How can a binder cover nonpolar side chains when charged groups lie right beside them? Burying an isoleucine is usually favorable, but stripping water from a neighboring lysine or glutamate has a cost unless the charge finds a partner. This site, on a lipoyl-binding domain-containing protein from Alphaproteobacteria, posed that problem for a 116-residue nanobody. All structures and outcomes here were model predictions, and experiments might show something different.

Target sequence: MSKIKAITIPKWGIEMKKGTIGNWLVGVGETISNGDEIVEIETDKITNCFEATSDGKLIKVIANEGEELPVGHLIGLMSDEVVDEVEIEAFISNFMPPTFD

Starting nanobody: QVQLQESGGGLVQPGGSLRLSCAASGDVSKILLVGWYRQSPGKQRELVATIYGGGNTFHVYSVKGRFTISRENAKNAWYLQMNSLKPEDTGVYYCHAVILTSPNSWGQGTQVTVSS

Here is the predicted structure of the unmutated complex.
């Protein structure tokens, strides 16, 4: 059972291949409620916000503002439990990037 | 804190190869993953490849089959092997480390120019 949830570049449409990190709207250590806007993602067509699907806290920023990354790439981590450094290392060490076209 | 230094850039003809190196110093045991990014003039810094602490790799579609990210644990070094280079690959290449206990770190960049 993983305590940690990955935040990844979302696929908002079949044509979307990549997104650019706009602003992180939540800081590391800050509380996230289900439905909160966490980070702005800029696409060719629009800028939209990634919305949390659960409660928790932002525990790590992987991708910085201004970076362009493909759909599915890891950009952050959140959790609704206290996690230690060993758990964070294990999650990232074992992360399997999704395959998208 | 982690400091990163890239090397291995240069001028190369289309079809050529280069190997970029990223050497890390400081709290290197805290590095969770390393990525190579590139930036062409007037564009955003874009991801090229990522290697995770467990060895899983990811390459963006435009470089898949041509570029290979790798790691040499004994030297705290990461590499980007770039084969079949194209003019579109021209840019400044940056090494980026996500660090467990501190803000992420960037190197200063190394220029790659692919020109006939």
């Amino acid at each position: 059972m993983s305590k940690i949830k990955a935040i990844t570049i979302p696929k908002w449409g079949i044509e979307m291949k990549k997104g650019t990190i706009g602003n992180w709207l939540v800081g590391v250590g800050e509380t996230i409620s289900n439905g909160d806007e966490i980070v702005e993602i800029e696409t060719d067509k629009i800028t939209n916000c990634f919305e949390a699907t659960s409660d928790g806290k932002l525990i790590k920023v992987i991708a910085n503002e201004g970076e362009e990354l493909p759909v599915g790439h890891l950009i952050g981590l959140m959790s609704d439990e206290v996690v230690d450094e060993v758990e964070i290392e294990a999650f990232i060490s074992n992360f399997m990037p999704p395959t998208f076209d | 804190q982690v400091q990163l230094q890239e090397s291995g850039g240069g001028l190369v003809q289309p079809g050529g190869s280069l190997r970029l190196s990223c050497a890390a110093s400081g709290d290197v045991s805290k590095i969770l993953l390393v990525g190579w990014y590139r930036q062409s003039p007037g564009k955003q810094r874009e991801l090229v490849a990522t290697i995770y602490g467990g060895g899983n790799t990811f390459h963006v579609y435009s470089v898949k089959g041509r570029f290979t990210i790798s790691r040499e644990n004994a030297k705290n070094a990461w590499y980007l092997q770039m084969n079949s280079l194209k003019p579109e690959d021209t840019g400044v290449y940056y090494c980026h480390a996500v660090i467990l206990t501190s803000p992420n770190s960037w190197g200063q960049g190394t220029q790659v120019t692919v020109s006939s």

Residues are numbered sequentially along each chain, not by an antibody scheme. At the start, the binder's CDR1 loop lay against the target helix bearing Glu89 and Ile92, CDR2 reached the target's His73 and the stretch from Ser93 to Pro97, and CDR3 met the target's Lys60 and Ile62. The framework touched the target strand from Glu67 to Pro70.

The first mutant carried Val98Phe in CDR3, and its complex was predicted to be more stable. Valine had touched only the target's Ile62, whereas phenylalanine also reached the target's Lys60, plausibly covering more nonpolar surface. The binder's Leu100 gained packing and a backbone hydrogen bond with that lysine, although its Lys30, Leu33 and Tyr37 each lost a contact. Phe98 was carried forward.

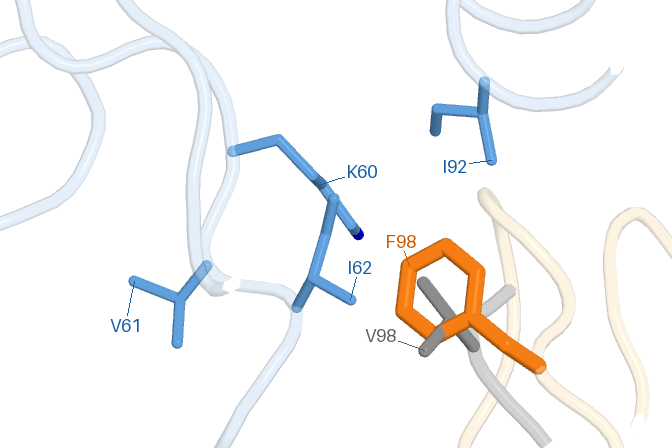
Val98Phe, with the old side chain in gray, the new one in orange, and target residues Lys60, Val61, Ile62 and Ile92 in blue. Throughout, dashed lines are the polar contacts of just the one model drawn; the discussion ignores those that don't recur across predictions.

Put simply, Phe98Asp made the modelled binder stick far less tightly than the best design so far. Aspartate formed a salt bridge with the target's Lys60 but gave up the packing on that residue and Ile62, and the binder's Leu100 lost its backbone hydrogen bond. An ion pair was apparently a poor exchange for nonpolar contact, and Phe98 stayed.

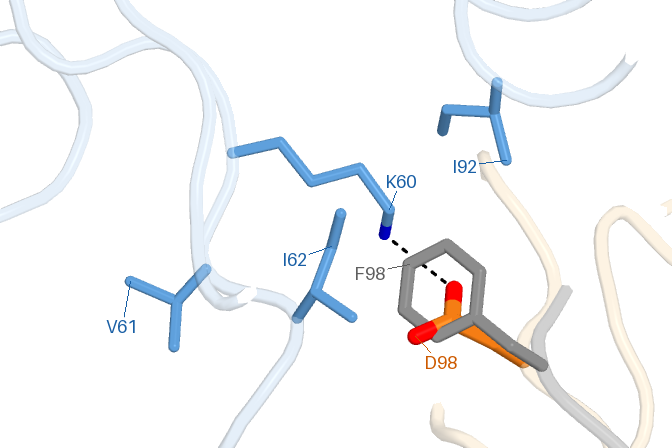
Phe98Asp beside target residues Lys60, Val61, Ile62 and Ile92.

Following Tyr52Arg + Gly53Glu in CDR2, predicted affinity fell steeply. Tyr52 had rested against the target's Phe95 and Pro97, while Gly53 had only grazed its Ser93. The mutant could not be placed reliably on the target, so there were no new contacts to interpret and neither substitution could be singled out. Both were dropped.

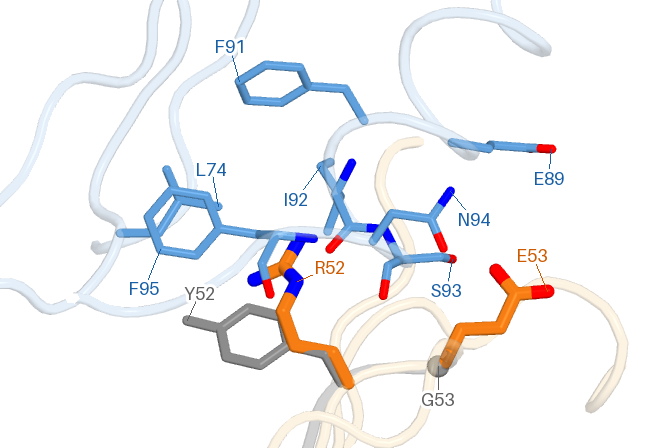
Tyr52Arg + Gly53Glu laid onto the earlier design's pose, near target residues including Leu74, Glu89, Ile92, Ser93 and Phe95.

The computed interface after Tyr52Ile + Asn104Gly was plausibly far less stable. This pair removed the ring lying on the target's Phe95 and Pro97, along with a CDR3 side chain that brushed its Asn64. Again no dependable binding arrangement emerged. Two discarded pairs now cast suspicion on the loss of Tyr52, but neither isolated it.

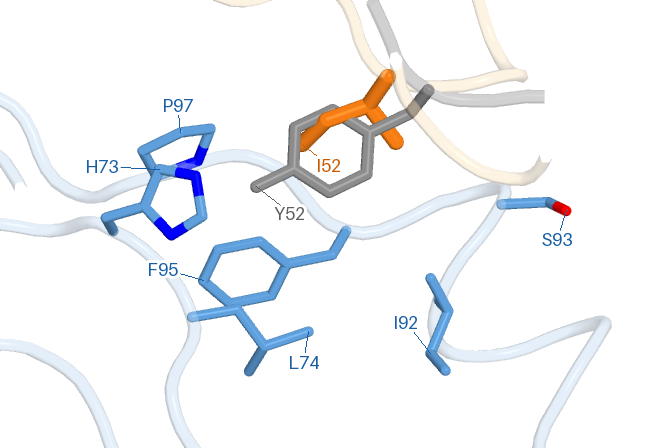
Tyr52Ile among target residues His73, Leu74, Ile92, Ser93, Phe95 and Pro97.

With Phe98His, the modelled interface was likely far worse than that of the best design so far. Histidine still lay against the target's Ile62 and added a hydrogen bond to its backbone, but neither it nor the binder's Leu100 packed against the target's Lys60. Alongside the valine and aspartate results, this suggested a preference for a large nonpolar side chain. Phenylalanine was retained.

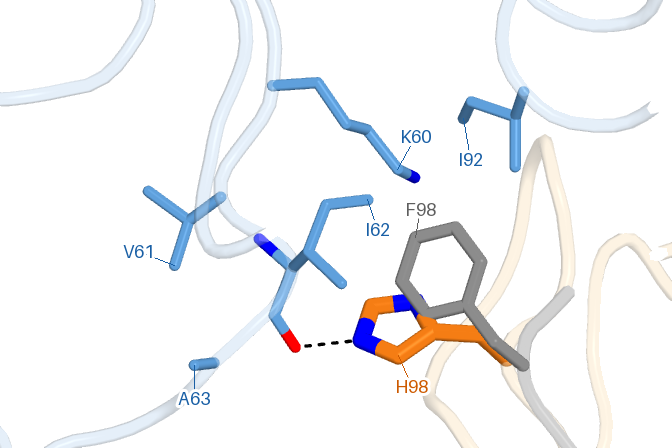
Phe98His with target residues Lys60 through Ala63 and Ile92.

Introducing Gly53Arg increased the binder's predicted affinity. Where glycine had scarcely reached the target's Ser93, arginine lay against it and formed a hydrogen bond, and the binder's Tyr52 gained contact with the target's Ile92. The long side chain probably made use of surface that glycine left uncovered. Arg53 joined Phe98 in the best design so far.

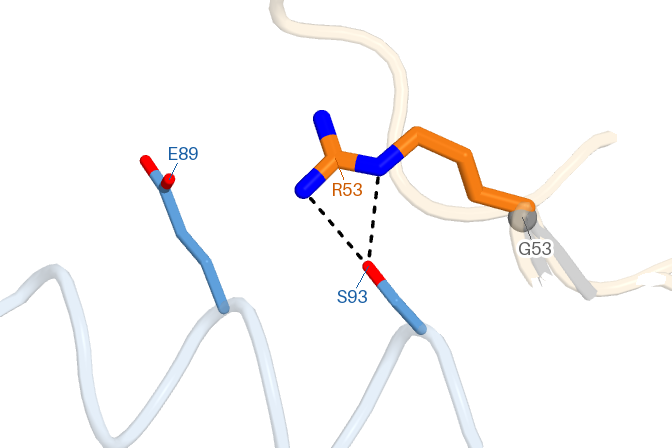
Gly53Arg near the target's Glu89 and Ser93.

Once the binder acquired Leu33Phe + Tyr52Asp, the complex was expected to be far less stable. Leu33 had made only glancing contact with the target's Ile92, whereas Tyr52 had covered its Ile92, Phe95 and Pro97. A carboxylate would plausibly suit that nonpolar patch badly, but with two substitutions and no trustworthy structure, the cause remained open. Neither was kept.

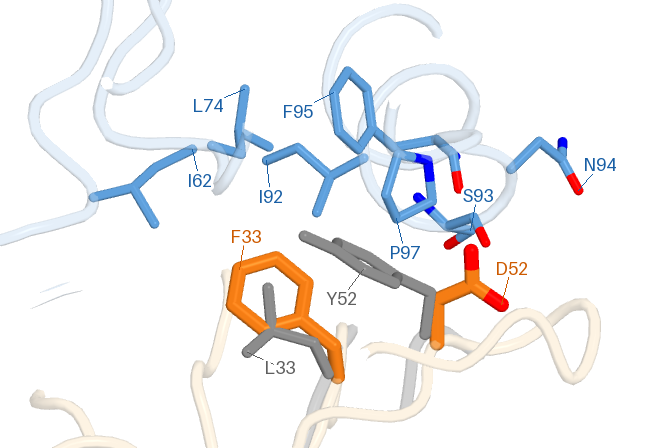
Leu33Phe + Tyr52Asp laid onto the earlier design's pose, with target residues including Ile62, Leu74, Ile92, Phe95 and Pro97.

Gly54Val made the binder hold on less tightly in the prediction. Valine preserved the backbone hydrogen bond to the target's Ser93 and added packing on Ser93 and Asn94, but the binder's Tyr52 lost the target's Ile92. Glycine permits backbone angles that valine resists, so the added contact may have come at the expense of loop shape. Gly54 remained.

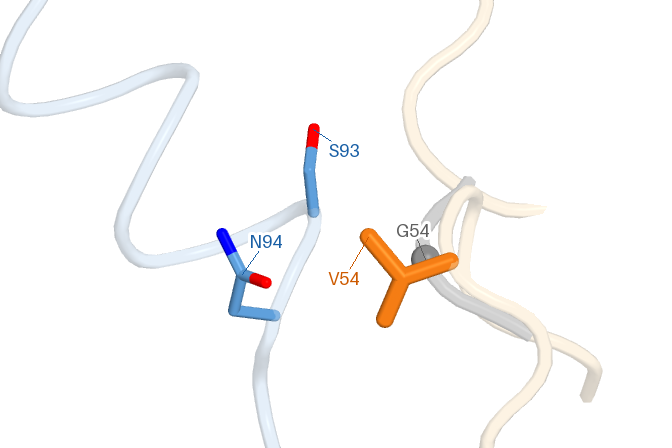
Gly54Val next to the target's Ser93 and Asn94.

Computed affinity rose following Lys30Arg + Leu33Phe in CDR1. Lys30 had lacked a steady partner, while arginine formed a salt bridge with the target's Glu89. Phe33 spanned the target's Ile62 and Ile92, where leucine had only skimmed the latter. Either or both could have helped, and both were carried forward. The presence of Phe33 in an improved design also pointed to Asp52 as the likelier problem in the earlier pair.

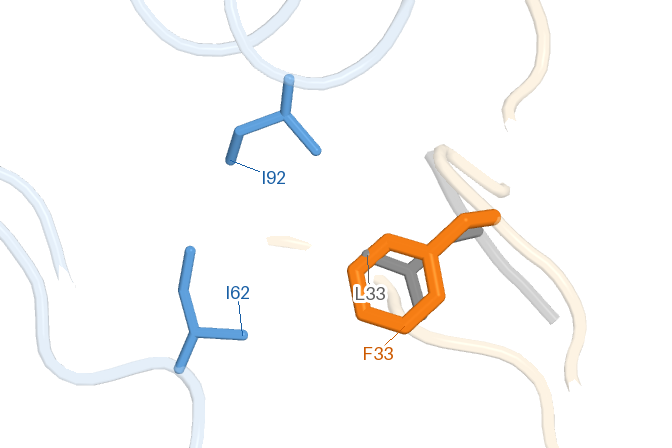
Leu33Phe with the target's Ile62 and Ile92.

After Thr57Val, the modelled interface was plausibly as stable as before. Both side chains made only marginal contact with the target's Pro97, so exchanging a hydroxyl for a methyl group probably altered little at the interface. Thr57 stayed.

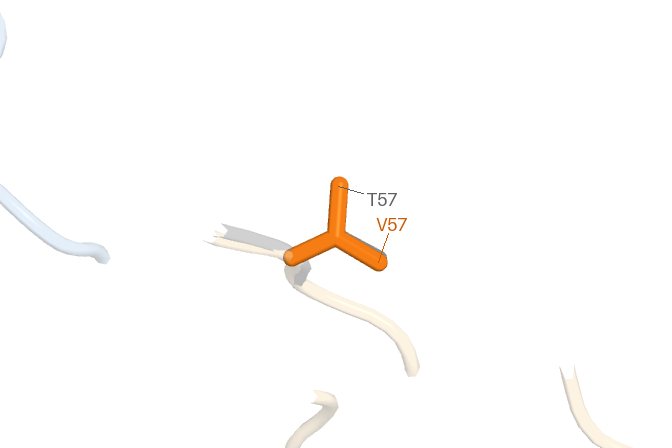
Thr57Val, with no target residue close enough to be drawn.

Thr50Val gave a predicted interface likely about equal to that of the best design so far. Threonine's hydrogen bond to the target's His73 disappeared, and valine found no lasting contact. The bond may have been worth little, as often happens when both partners can bond to water instead. The substitution was not adopted.

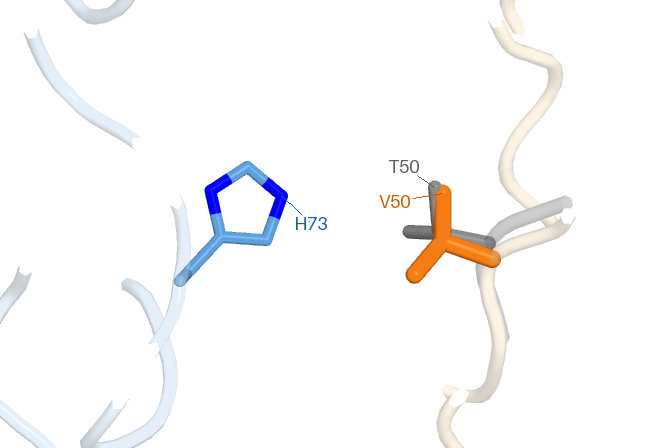
Thr50Val near the target's His73.

Introducing Gly55Val sharply decreased the expected affinity. Glycine had lightly touched the target's Ser93, and valine just reached its Met96, but the whole binder shifted. Despite some new contacts, the binder's Leu32, Phe33 and Arg53 lost interactions with the target's Glu89, Ile92 and Ser93, respectively. A branched residue may have distorted the CDR2 turn, with effects well beyond its own position. Gly55 was kept.

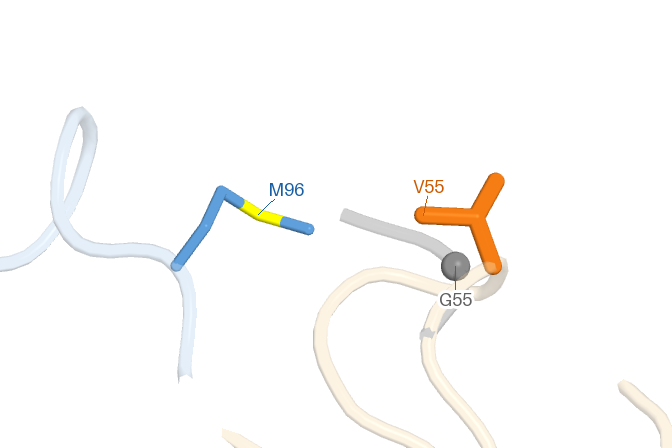
Gly55Val near the target's Met96, with the old binder laid onto the new pose.

With Arg30Asn + Asn56Trp in the binder, the complex was predicted to be less stable. Asn30 lost the salt bridge to the target's Glu89. Trp56 extended the packing from the target's Phe95 and Met96 to Pro97, but gave up asparagine's hydrogen bonds to the target backbone at Asn94 and Phe95. Either polar loss might have been responsible, and the pair was set aside.

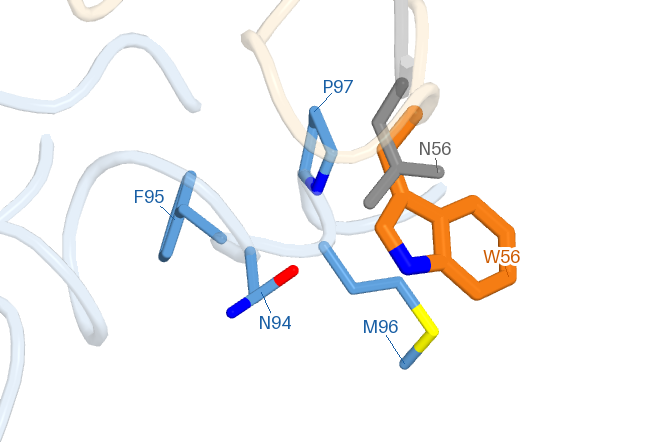
Asn56Trp along target residues Asn94 through Pro97.

In short, Leu32Asn loosened the binder's predicted grip. Leucine had packed against the target's Glu89 and Ile92; asparagine kept the latter contact and hydrogen-bonded to Glu89 and Ser93. Among other rearrangements, the salt bridge to Glu89 passed from the binder's Arg30 to its Arg53, and its Leu100 lost the target's Glu85. The new bonds perhaps failed to repay the cost of dehydrating an amide, and Leu32 stayed.

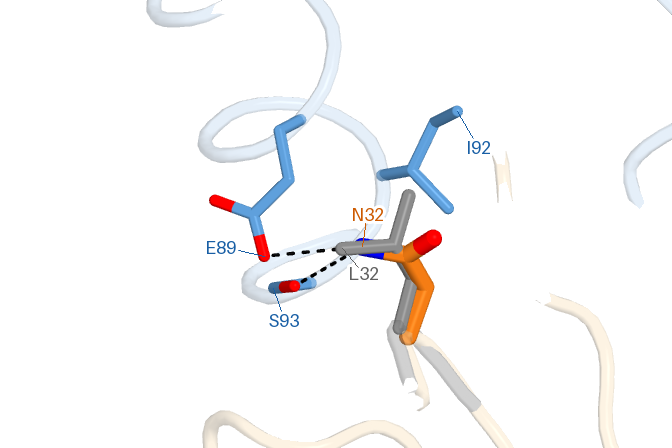
Leu32Asn beside target residues Glu89, Ile92 and Ser93.

Modelled affinity was roughly maintained following Thr57Ser + Thr101Asn. Position 57 still only grazed the target's Pro97. Thr101 had hardly reached the target's Glu85, whereas Asn101 hydrogen-bonded to both Glu85 and Lys60, but the binder's Leu100 lost its backbone bond to that lysine. Gains and losses may have cancelled, and neither substitution was retained.

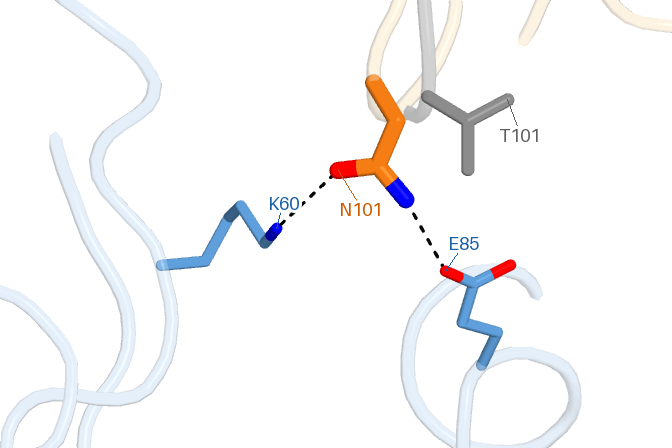
Thr101Asn with the target's Lys60 and Glu85.

The predicted interface after Asn104Gln was plausibly about as stable as before. Asparagine had sat at the very edge of the target's Asn64, and the longer glutamine made no consistent contact, so there seemed little to lose here. Asn104 remained.

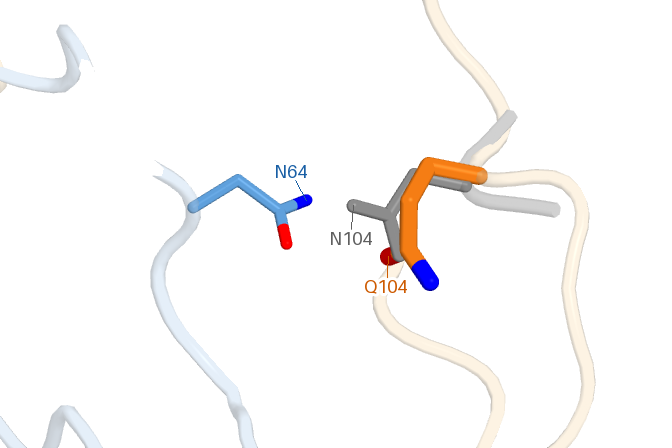
Asn104Gln near the target's Asn64.

For Phe58Ile, the computed interface was likely better than that of the best design so far. Phenylalanine had touched the target's Pro70 and Pro97, and isoleucine reached Gly72 and His73 as well. The binder's Tyr52 and Tyr61 gained contacts with the target's Leu74 and Lys17, respectively, while its Asn56 lost a hydrogen bond to the target's Asn94. The smaller, branched side chain may have let the surfaces settle closer together. Ile58 was carried forward.

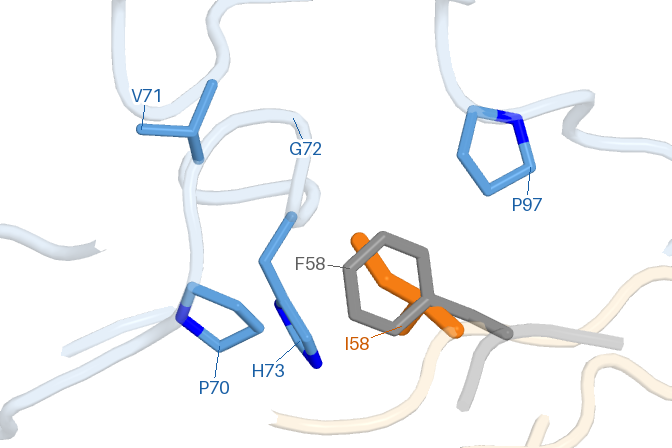
Phe58Ile with target residues Pro70 through His73 and Pro97.

Introducing Tyr52Ile on its own greatly decreased predicted affinity. Tyrosine had contacted the target's Leu74, Ile92 and Phe95; isoleucine kept Phe95 but traded the other two for Ser93 and Pro97. The binder's Ile58 also lost the target's Gly72. This mutant isolated position 52 and suggested that nonpolar character was insufficient without the ring's reach and shape. Tyr52 stayed.

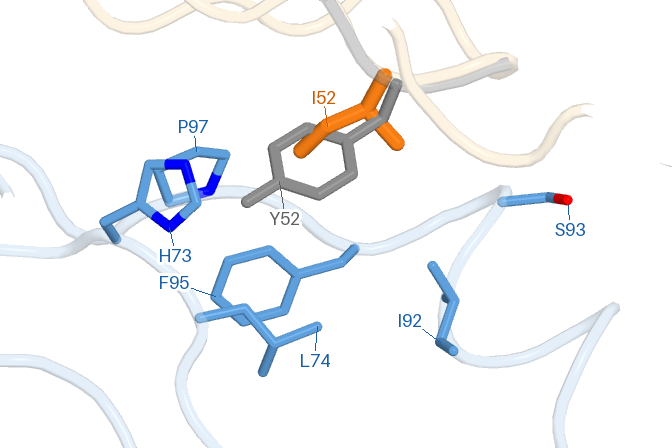
Tyr52Ile surrounded by target residues His73, Leu74, Ile92, Ser93, Phe95 and Pro97.

When the binder acquired His59Val, the complex was expected to be about as stable as before. Histidine had only brushed the target's Pro70, and valine had no steady partner, consistent with a peripheral position. The substitution was not kept.

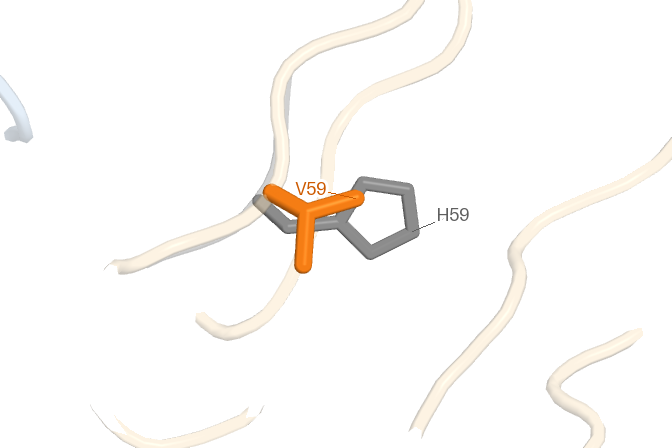
His59Val, with no target residue near enough to be shown.

The best design overall carried Lys30Arg + Leu33Phe + Gly53Arg + Phe58Ile + Val98Phe. It was predicted to bind far better than the starting nanobody, and its interface was modelled with confidence.

Final sequence: QVQLQESGGGLVQPGGSLRLSCAASGDVSRILFVGWYRQSPGKQRELVATIYRGGNTIHVYSVKGRFTISRENAKNAWYLQMNSLKPEDTGVYYCHAFILTSPNSWGQGTQVTVSS

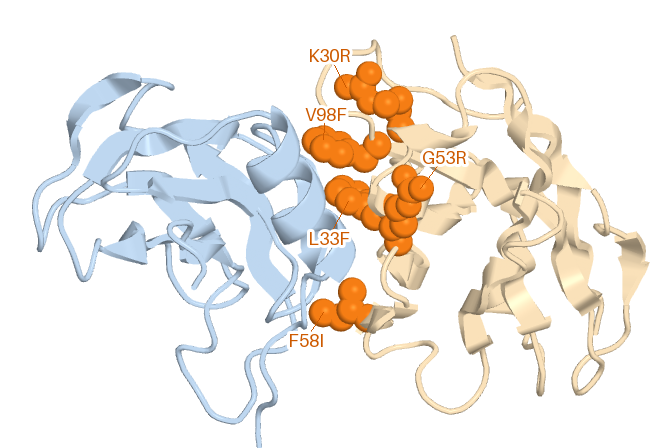
The whole final complex, with the target in pale blue, the binder in pale orange, and side chains that differ from the start as orange spheres.

Taken together, the predictions favored well-fitted nonpolar contact across the target's Ile62, Pro70, Leu74, Ile92 and Phe95. On the binder, the clearest preferences were for tyrosine at 52 and phenylalanine at 98, supported by leucine at 32 and by isoleucine over the bulkier phenylalanine at 58. They also favored arginine at 53, against the target's Ser93. Arginine at 30, which finally bridged to the target's Glu85 and Glu89, and phenylalanine at 33 were favored as a pair. The binder's Asn56 and Leu100 supplied further packing and hydrogen bonds, though neither was changed alone.

The predictions disfavored polar or charged replacements at binder position 98, asparagine at 32, loss of the ring at 52, and valine in place of the glycines at 54 and 55. They were largely indifferent to the substitutions tried at 50, 57, 59 and 101, and to glutamine at 104. Above all, they favored preserving the central packing over trading it for a new hydrogen bond or salt bridge.